# Fitting a nanobody to a colicin D immunity domain

The target is a colicin D immunity protein domain-containing protein from Burkholderiales, and the chain shown may be just one domain of it. The binder is a nanobody (VHH) of 118 residues.

Target sequence: MSNASIQTLHDALNSLRDGDINVAAFCEAWRAQSDLLKRLPPRYEEVAEDLLGRLEAGSLFTEESCSFSQEDLLNNLAVWLHKAEKTLV

Starting design: QVKLEESGGGLVQAGGSLRLSCAASGRTSEILAYGWFRQTPGKERELVAAILVKYSAAHYADSVKGRFTISRDNAKSTVYLQMNSLKPEDTAVYYCAARLVSDSAIYWGPGTQVTVSS

Structure prediction before any mutation:
């Protein structure tokens, strides 16, 4: 089990919500946790990448649109992380 | 330079479908992401959908989720917007946009008109 990987994901999520890192840095930190993803059913990686991709794609154009909202995506990533934690032993 | 050219706009009845295309040329290997925007007179432009070149995941505005699909042809540097179940509220000029890896600017196409009659 990799407590350090889970903590890294939590820290990155908190830092993004606090404005301490941008979306690109957040997605990089989350995608770097490949060892964690290998320990989970493949569906977890599929869902995480879907959410990260949607977040990153939207964020690249936020200066040009007032309709983009990342909060729902961040909440879904937090739920994903909670489920991933419960799945690991 | 990156050049973007939209096509596929036109007049369609409510409930109908259209497929927009955006052909990219120039520095296409540097494109990080494509977006589709729309703008109606008197309103701010709106991001409709965006897709990362490297990943298959896409972002959609809530107003089009479930009706519109963004996709890419990797081999042709072309991005598409499939628009189904069109509503009069979807009437707008639709713009293709691209963002490059190492460039802070967003590149825009000239736009294509979509008109949805009730």
């Amino acid at each position: 089990m990799s407590n350090a990987s889970i903590q890294t994901l939590h820290d990155a999520l908190n830092s993004l919500r606090d404005g301490d890192i941008n979306v690109a840095a957040f997605c990089e930190a989350w995608r770097a946790q490949s060892d964690l993803l290998k320990r989970l059913p493949p569906r977890y990686e599929e869902v995480a990448e879907d959410l990260l991709g949607r977040l990153e794609a939207g964020s690249l154009f936020t200066e040009e649109s007032c309709s983009f909202s990342q909060e729902d995506l961040l909440n879904n990533l937090a739920v994903w992380l909670h489920k991933a934690e419960k799945t690991l032993v | 330079q990156v050049k973007l050219e939209e096509s596929g706009g036109g007049l369609v009845q409510a409930g109908g479908s259209l497929r927009l295309s955006c052909a990219a040329s120039g520095r296409t290997s540097e494109i990080l992401a494509y977006g589709w925007f729309r703008q109606t007179p008197g309103k701010e432009r709106e991001l409709v959908a965006a897709i990362l070149v490297k990943y298959s995941a896409a972002h959609y505005a809530d107003s089009v989720k479930g009706r519109f699909t963004i996709s890419r042809d990797n081999a042709k540097s072309t991005v598409y917007l499939q628009m189904n179940s069109l509503k009069p509220e979807d009437t707008a000029v639709y713009y293709c946009a691209a963002r490059l890896v190492s460039d802070s600017a967003i590149y825009w196409g000239p736009g294509t008109q979509v008109t949805v009659s009730s």

All structures and outcomes here are model predictions, and none comes from an experiment. Numbering runs sequentially along each chain and follows no antibody scheme.

The starting design has no well-defined place on the target, so no contacts can be assigned to it. Each step makes one or more replacements in the binder, beginning from the best design so far, and is compared with that design.

## Step 1: A33W

Our calculations indicate that A33W, in CDR1, disfavors complex formation with the target. Tryptophan offers far more nonpolar surface than alanine, but the binder finds no settled position with either, so there are no contacts to explain the difference. The starting design is retained.

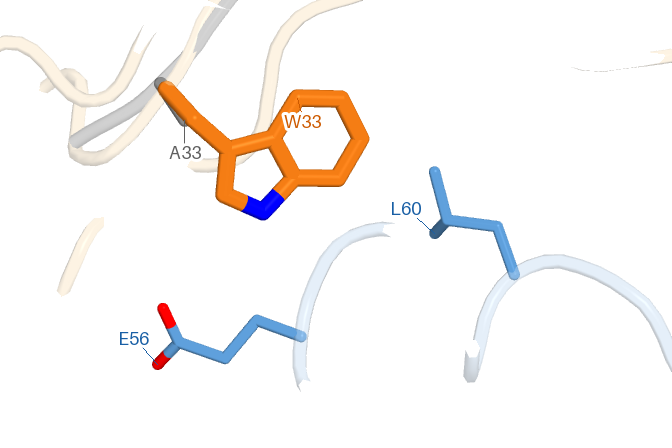
A33W near target E56 and L60, with the old binder laid onto the new pose, the old side chain in gray, the new one in orange and target residues in blue. Throughout, dashed lines are the polar contacts of just the one model drawn; a bond that most other predictions lack is treated as absent in the text.

## Step 2: L32R+A57N+H59Y+I106Y

With L32R+A57N+H59Y+I106Y, the binder's predicted hold on the target is far tighter. A defined pose emerges, in which every new side chain takes part.

In CDR1, R32 forms a salt bridge with target E56 and rests against target L60. In CDR2, N57 hydrogen-bonds to the backbone of target D50 and lies over target G53. Its neighbor Y59 covers target A57, G58, F68, S69 and L73, and hydrogen-bonds to both the backbone and side chain of S69. In CDR3, Y106 hydrogen-bonds to the backbone of target L60 and leans on target F61 and E64.

This mixture of polar groups and flat rings seems suited to a largely helical surface where acids border nonpolar patches. Because the replacements arrive together, none can be given the credit alone. All are carried forward in the new best design so far.

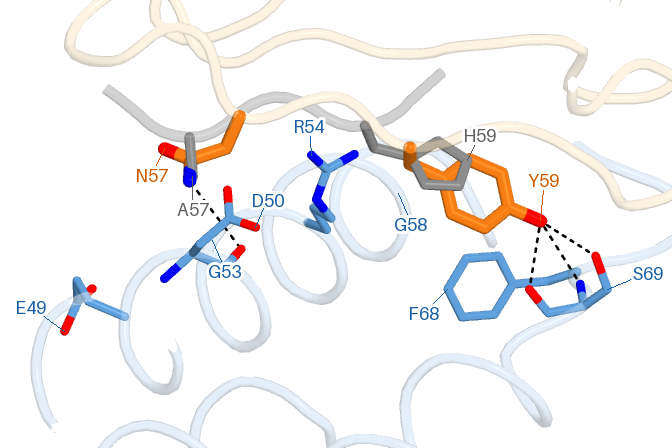
H59Y and A57N with target E49, D50, G53, R54, G58, F68 and S69.

## Step 3: A58D

Swapping in A58D, in CDR2, is expected to make the nanobody a much weaker binder. A58 hydrogen-bonds through its backbone to target R54, whereas the aspartate variant has no reliable pose. An acid near an arginine might look attractive, but this contact belongs to the main chain, and a larger, charged side chain may disturb its placement. Alanine stays.

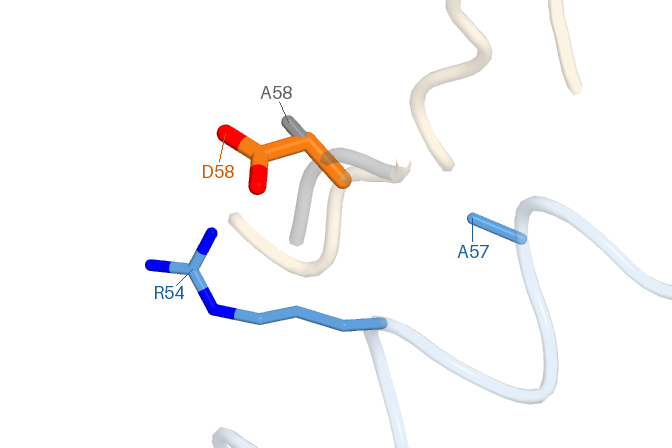
A58D beside target R54 and A57, with the variant laid onto the earlier pose.

## Step 4: A105R

In this model, A105R in CDR3 appears to leave the binder worse at binding the target. Neither residue makes a lasting contact. Elsewhere, binder R45 loses its backbone hydrogen bond with target C66, and binder Y59 loses its packing and side-chain hydrogen bond with target S69. The effect seems indirect, and the replacement is dropped.

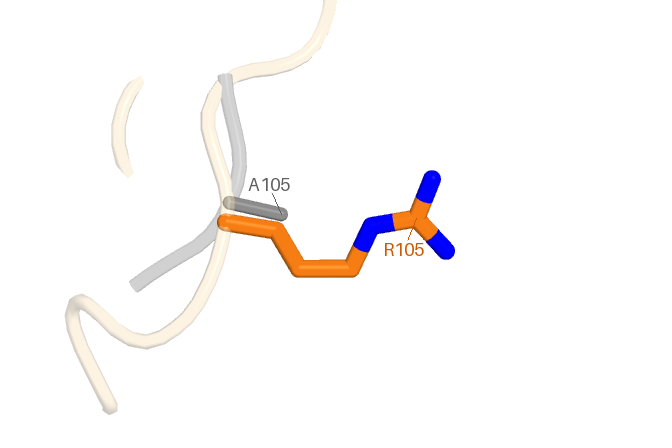
A105R, with no target residue close enough to be drawn.

## Step 5: Y55G

Y55G, in CDR2, is predicted to impair binding. Position 55 does not consistently touch the target in either form, yet binder R45 loses its salt bridge to target E64 and its backbone bond with target C66. The link from binder A58 to target R54 also goes. The tyrosine may help shape the loop, and it is kept.

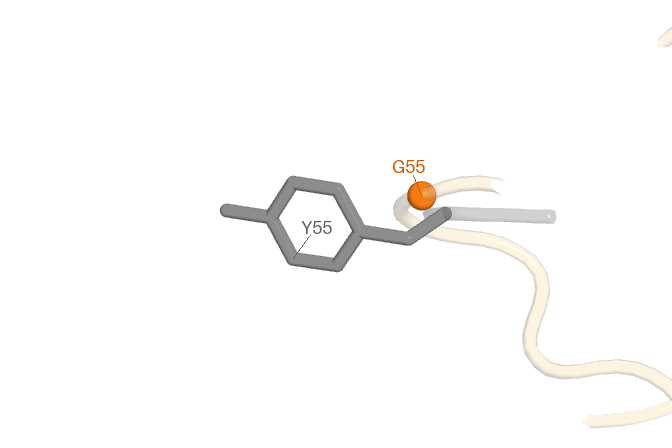
Y55G, with no target residue near enough to show.

## Step 6: N57D

The model suggests that N57D leaves affinity for the target far lower than before. Binder N57 hydrogen-bonds to the backbone of target D50 and sits against target G53; with aspartate, the pose becomes uncertain. The side chains are almost the same shape, so chemistry is the likely cause. Aspartate lacks the amide's hydrogen-bond donor and brings a negative charge toward target E49 and D50. Asparagine remains.

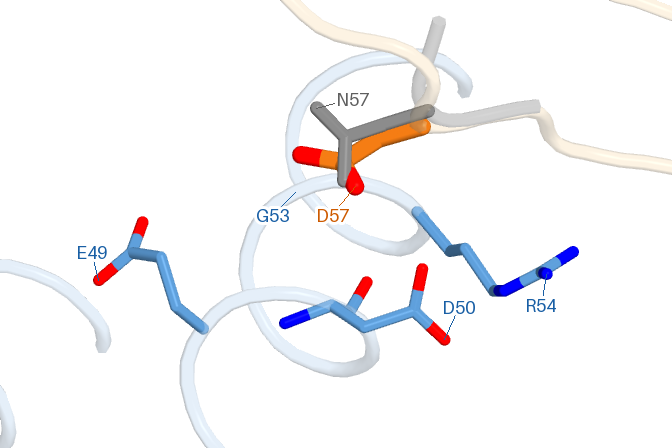
N57D near target E49, D50, G53 and R54, with the variant laid onto the earlier pose.

## Step 7: Y106F

Our calculations indicate that Y106F strongly disfavors complex formation. The ring still meets target F61 and E64, but without the hydroxyl the hydrogen bond to the backbone of target L60 disappears. Binder R45 also loses its backbone bond with target C66, while binder Y59 and D62 lose contacts with target S69. The hydroxyl may therefore help align the wider interface. Tyrosine is retained.

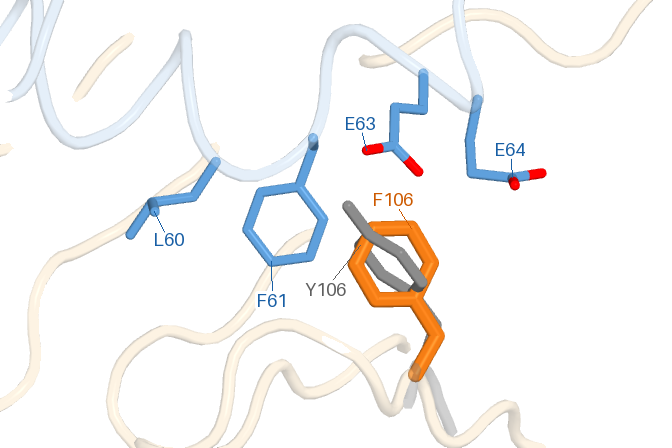
Y106F with target L60, F61, E63 and E64.

## Step 8: L52W

L52W, in CDR2, makes the predicted hold on the target far looser. Binder L52 nestles against G53, E56 and A57 on the target helix, and the tryptophan variant cannot be placed with confidence. Small target residues let the binder approach closely here, probably leaving too little room for an indole ring. Leucine stays.

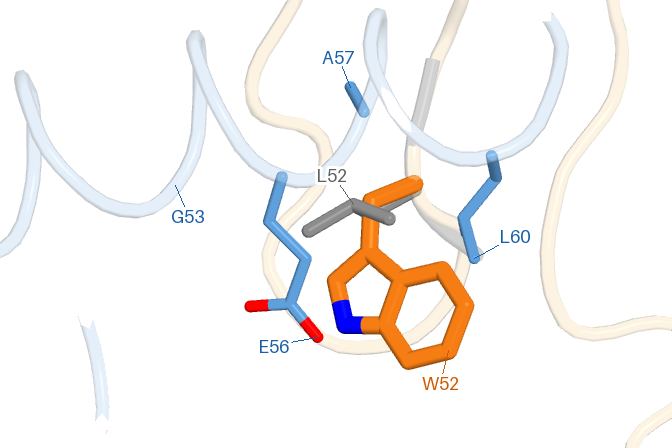
L52W against target G53, E56, A57 and L60, with the variant laid onto the earlier pose.

## Step 9: V101Y

Swapping in V101Y, in CDR3, is expected to make the nanobody a stronger binder. Neither valine nor tyrosine keeps a contact with the target. Binder Y59 even gives up its hydrogen bond to the side chain of target S69, and binder D62 stops resting against that serine. The contacts do not explain the gain, though an effect on loop shape is possible. V101Y joins the best design so far.

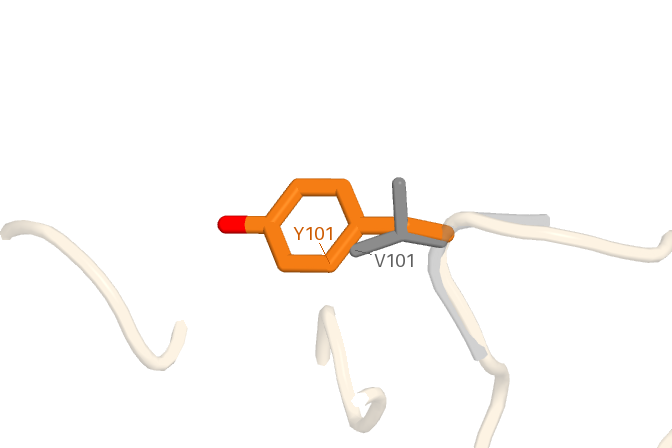
V101Y, with no target residue within drawing range.

## Step 10: A58D

In this model, A58D, now made alongside Y101, appears to leave the binder much worse at binding the target. As in step 3, a design with a backbone hydrogen bond from A58 to target R54 gives way to one without a dependable pose. Aspartate is poorly tolerated in both backgrounds, and alanine is kept.

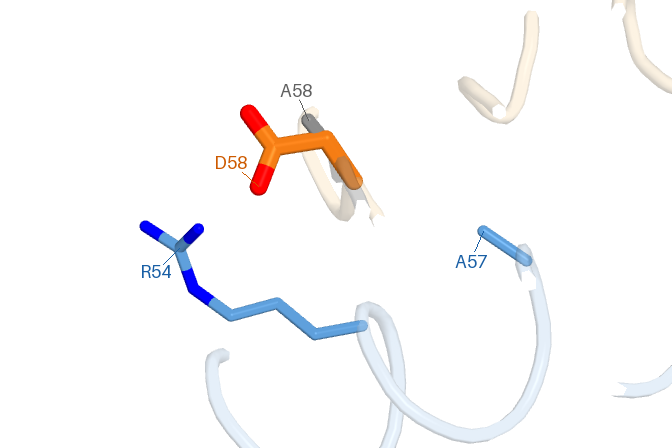
A58D in the Y101 background near target R54 and A57, with the variant laid onto the earlier pose.

## Step 11: G35R+A50P+Y59V+Y106I

G35R+A50P+Y59V+Y106I is predicted to impair binding severely, and the defined pose is lost. Beforehand, binder G35 only grazes target F61, binder A50 lies against target A57 and F61, and both tyrosines combine ring packing with hydrogen bonds to the target backbone.

Arginine adds bulk and charge near a nonpolar ring, proline restricts the backbone, and valine and isoleucine lack tyrosine's reach and hydroxyl. Any of these could contribute, and this step cannot separate them. None is adopted.

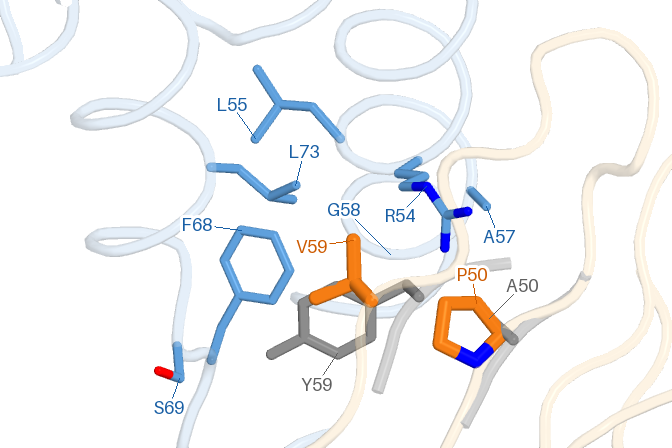
Y59V and A50P near target R54, L55, A57, G58, F68, S69 and L73, with the variant laid onto the earlier pose.

## Step 12: L52F

The model suggests that L52F leaves affinity far lower than before. Leucine's fit against target G53, E56 and A57 again gives way to an unsettled pose. Phenylalanine is smaller than tryptophan but fares similarly, which suggests that a rigid aromatic ring suits this space less well than a compact, branched chain. Leucine is retained.

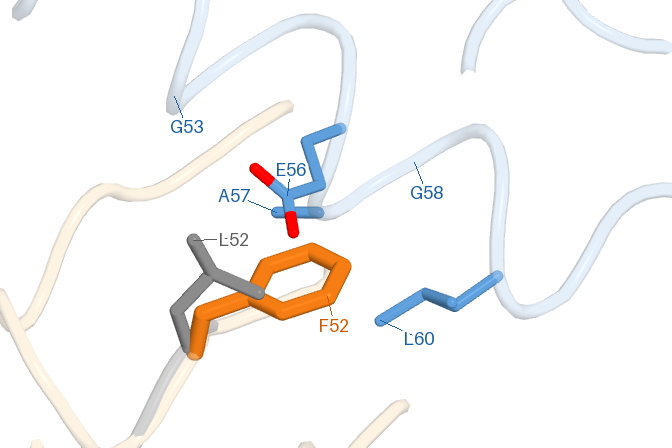
L52F against target G53, E56, A57, G58 and L60, with the variant laid onto the earlier pose.

## Step 13: A33G

Our calculations indicate that A33G strongly disfavors complex formation. Binder A33 presses against target F61, whereas glycine only brushes target L60 and F61. Binder L52 picks up a contact with target L60, but binder R45 loses its bonds to target E64 and C66, and binder L47 parts from target G58.

The methyl group probably fills a small space beside F61, and glycine may also loosen the backbone. Alanine stays, having also outperformed tryptophan in step 1, although that comparison lacked a defined pose.

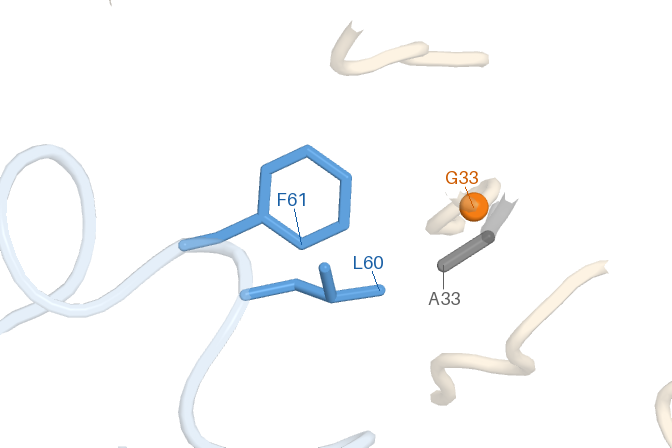
A33G with target L60 and F61.

## Step 14: Y106K

With Y106K, the predicted hold on the target is looser. Lysine forms salt bridges with target E63 and E64 and still lies along E64. However, it gives up tyrosine's contact with target F61 and its hydrogen bond to the backbone of target L60, and binder R45 loses its backbone bond with target C66.

The penalty is milder than with phenylalanine, so charge pairing may offer some compensation. Exposed salt bridges compete with water, and here they apparently cannot match a ring and hydroxyl together. Tyrosine remains.

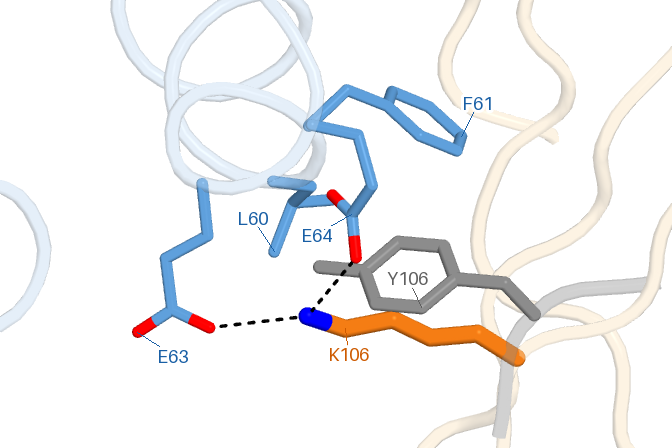
Y106K with target L60, F61, E63 and E64.

## Step 15: G35L

Swapping in G35L, in CDR1, is expected to make the nanobody a much weaker binder. Glycine makes only glancing contact with target F61, and with leucine no clear pose survives. What looks like a gap to fill may be room that F61 needs, a reading also consistent with the arginine variant in step 11. Glycine is kept.

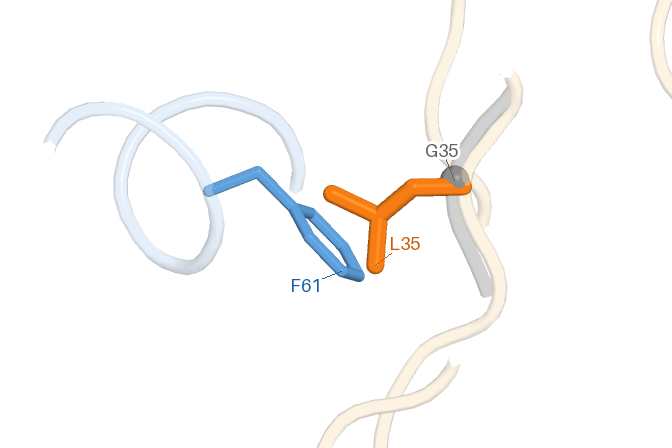
G35L beside target F61, with the variant laid onto the earlier pose.

## Step 16: I51L

In this model, I51L in CDR2 appears to leave the binder much worse at binding the target. Isoleucine just skims target A57, and leucine makes no persistent contact. So small a change at the interface does not account for the size of the effect. Isoleucine may instead support the neighboring binder residues A50 and L52, and it stays.

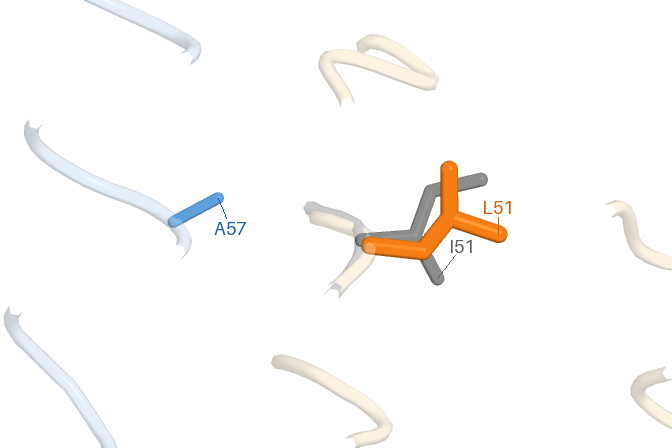
I51L near target A57.

## Step 17: R99K

R99K, in CDR3, is predicted to impair binding. Binder R99 lies against target L60 and F61 and hydrogen-bonds to the backbone of L60. Lysine keeps only the F61 contact, although binder Y106 now rests against L60. Since the charge is unchanged, arginine's reach and flat, hydrogen-bonding guanidinium group probably make the difference. Arginine is retained.

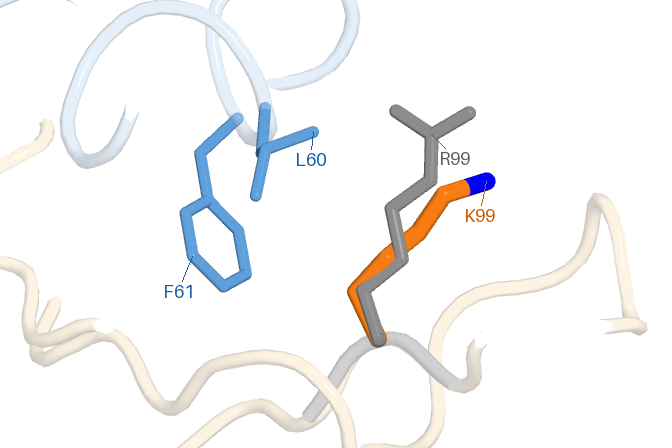
R99K with target L60 and F61.

## Step 18: S56G

The model suggests that S56G, in CDR2, leaves affinity higher than before. Neither residue holds a contact with the target, but the adjacent binder N57 now also lies against target R54. Glycine permits backbone angles that are unfavorable for serine and may let the loop settle closer. The replacement is carried forward.

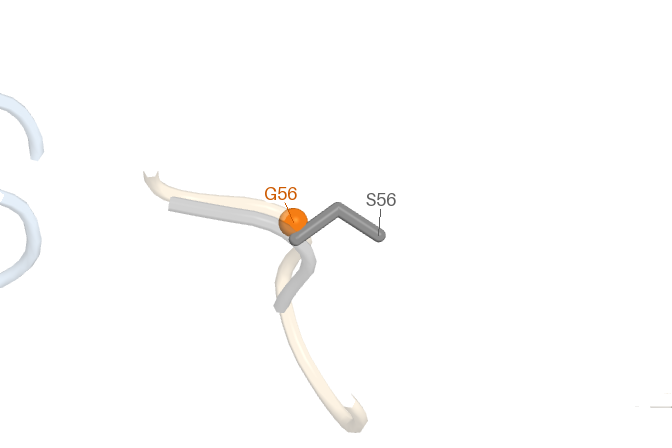
S56G, with no target residue close enough to appear.

## The final design

The best design overall comes from step 18 and carries L32R+S56G+A57N+H59Y+V101Y+I106Y. It is predicted to bind far better than the starting design, with moderate confidence in the modelled interface.

Final design: QVKLEESGGGLVQAGGSLRLSCAASGRTSEIRAYGWFRQTPGKERELVAAILVKYGNAYYADSVKGRFTISRDNAKSTVYLQMNSLKPEDTAVYYCAARLYSDSAYYWGPGTQVTVSS

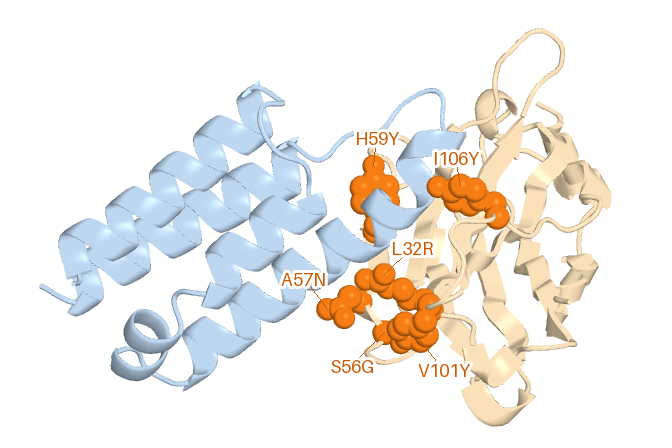
The final complex, with the target in pale blue, the binder in pale orange and the side chains that differ from the start as orange spheres.

## What this target wants from a binder

The predictions favor a close fit around target F61. Binder A33, A50 and A97 supply small nonpolar surfaces, F37, L47, R99 and Y106 complete the surround, and G35 appears to leave room. Beside this patch, the backbone of target L60 is best met by arginine at binder position 99 and tyrosine at 106. Binder R32 covers the L60 side chain and pairs with target E56.

Along the helix from target D50 to G58, the favored binder residues are leucine at 52, a neutral amide at 57 and alanine at 58, with isoleucine at 51 apparently in support. Binder Y59 spans from this helix to target F68 and S69. Framework residues extend the interface: R45 bonds to target E64 and C66, W108 rests against target E64, and K65 pairs with target D72. These framework positions are untested, and the contributions of R32 and Y59 are never isolated.

The predictions argue against aromatic rings at binder position 52, added bulk at 35, aspartate at 57 or 58, and removing the methyl at 33 or the hydroxyl at 106. Even conservative replacements such as I51L and R99K carry a predicted cost. Away from direct contact, the model prefers Y55, G56, Y101 and A105 to the alternatives tried, possibly because they help the loops present the residues that do meet the target.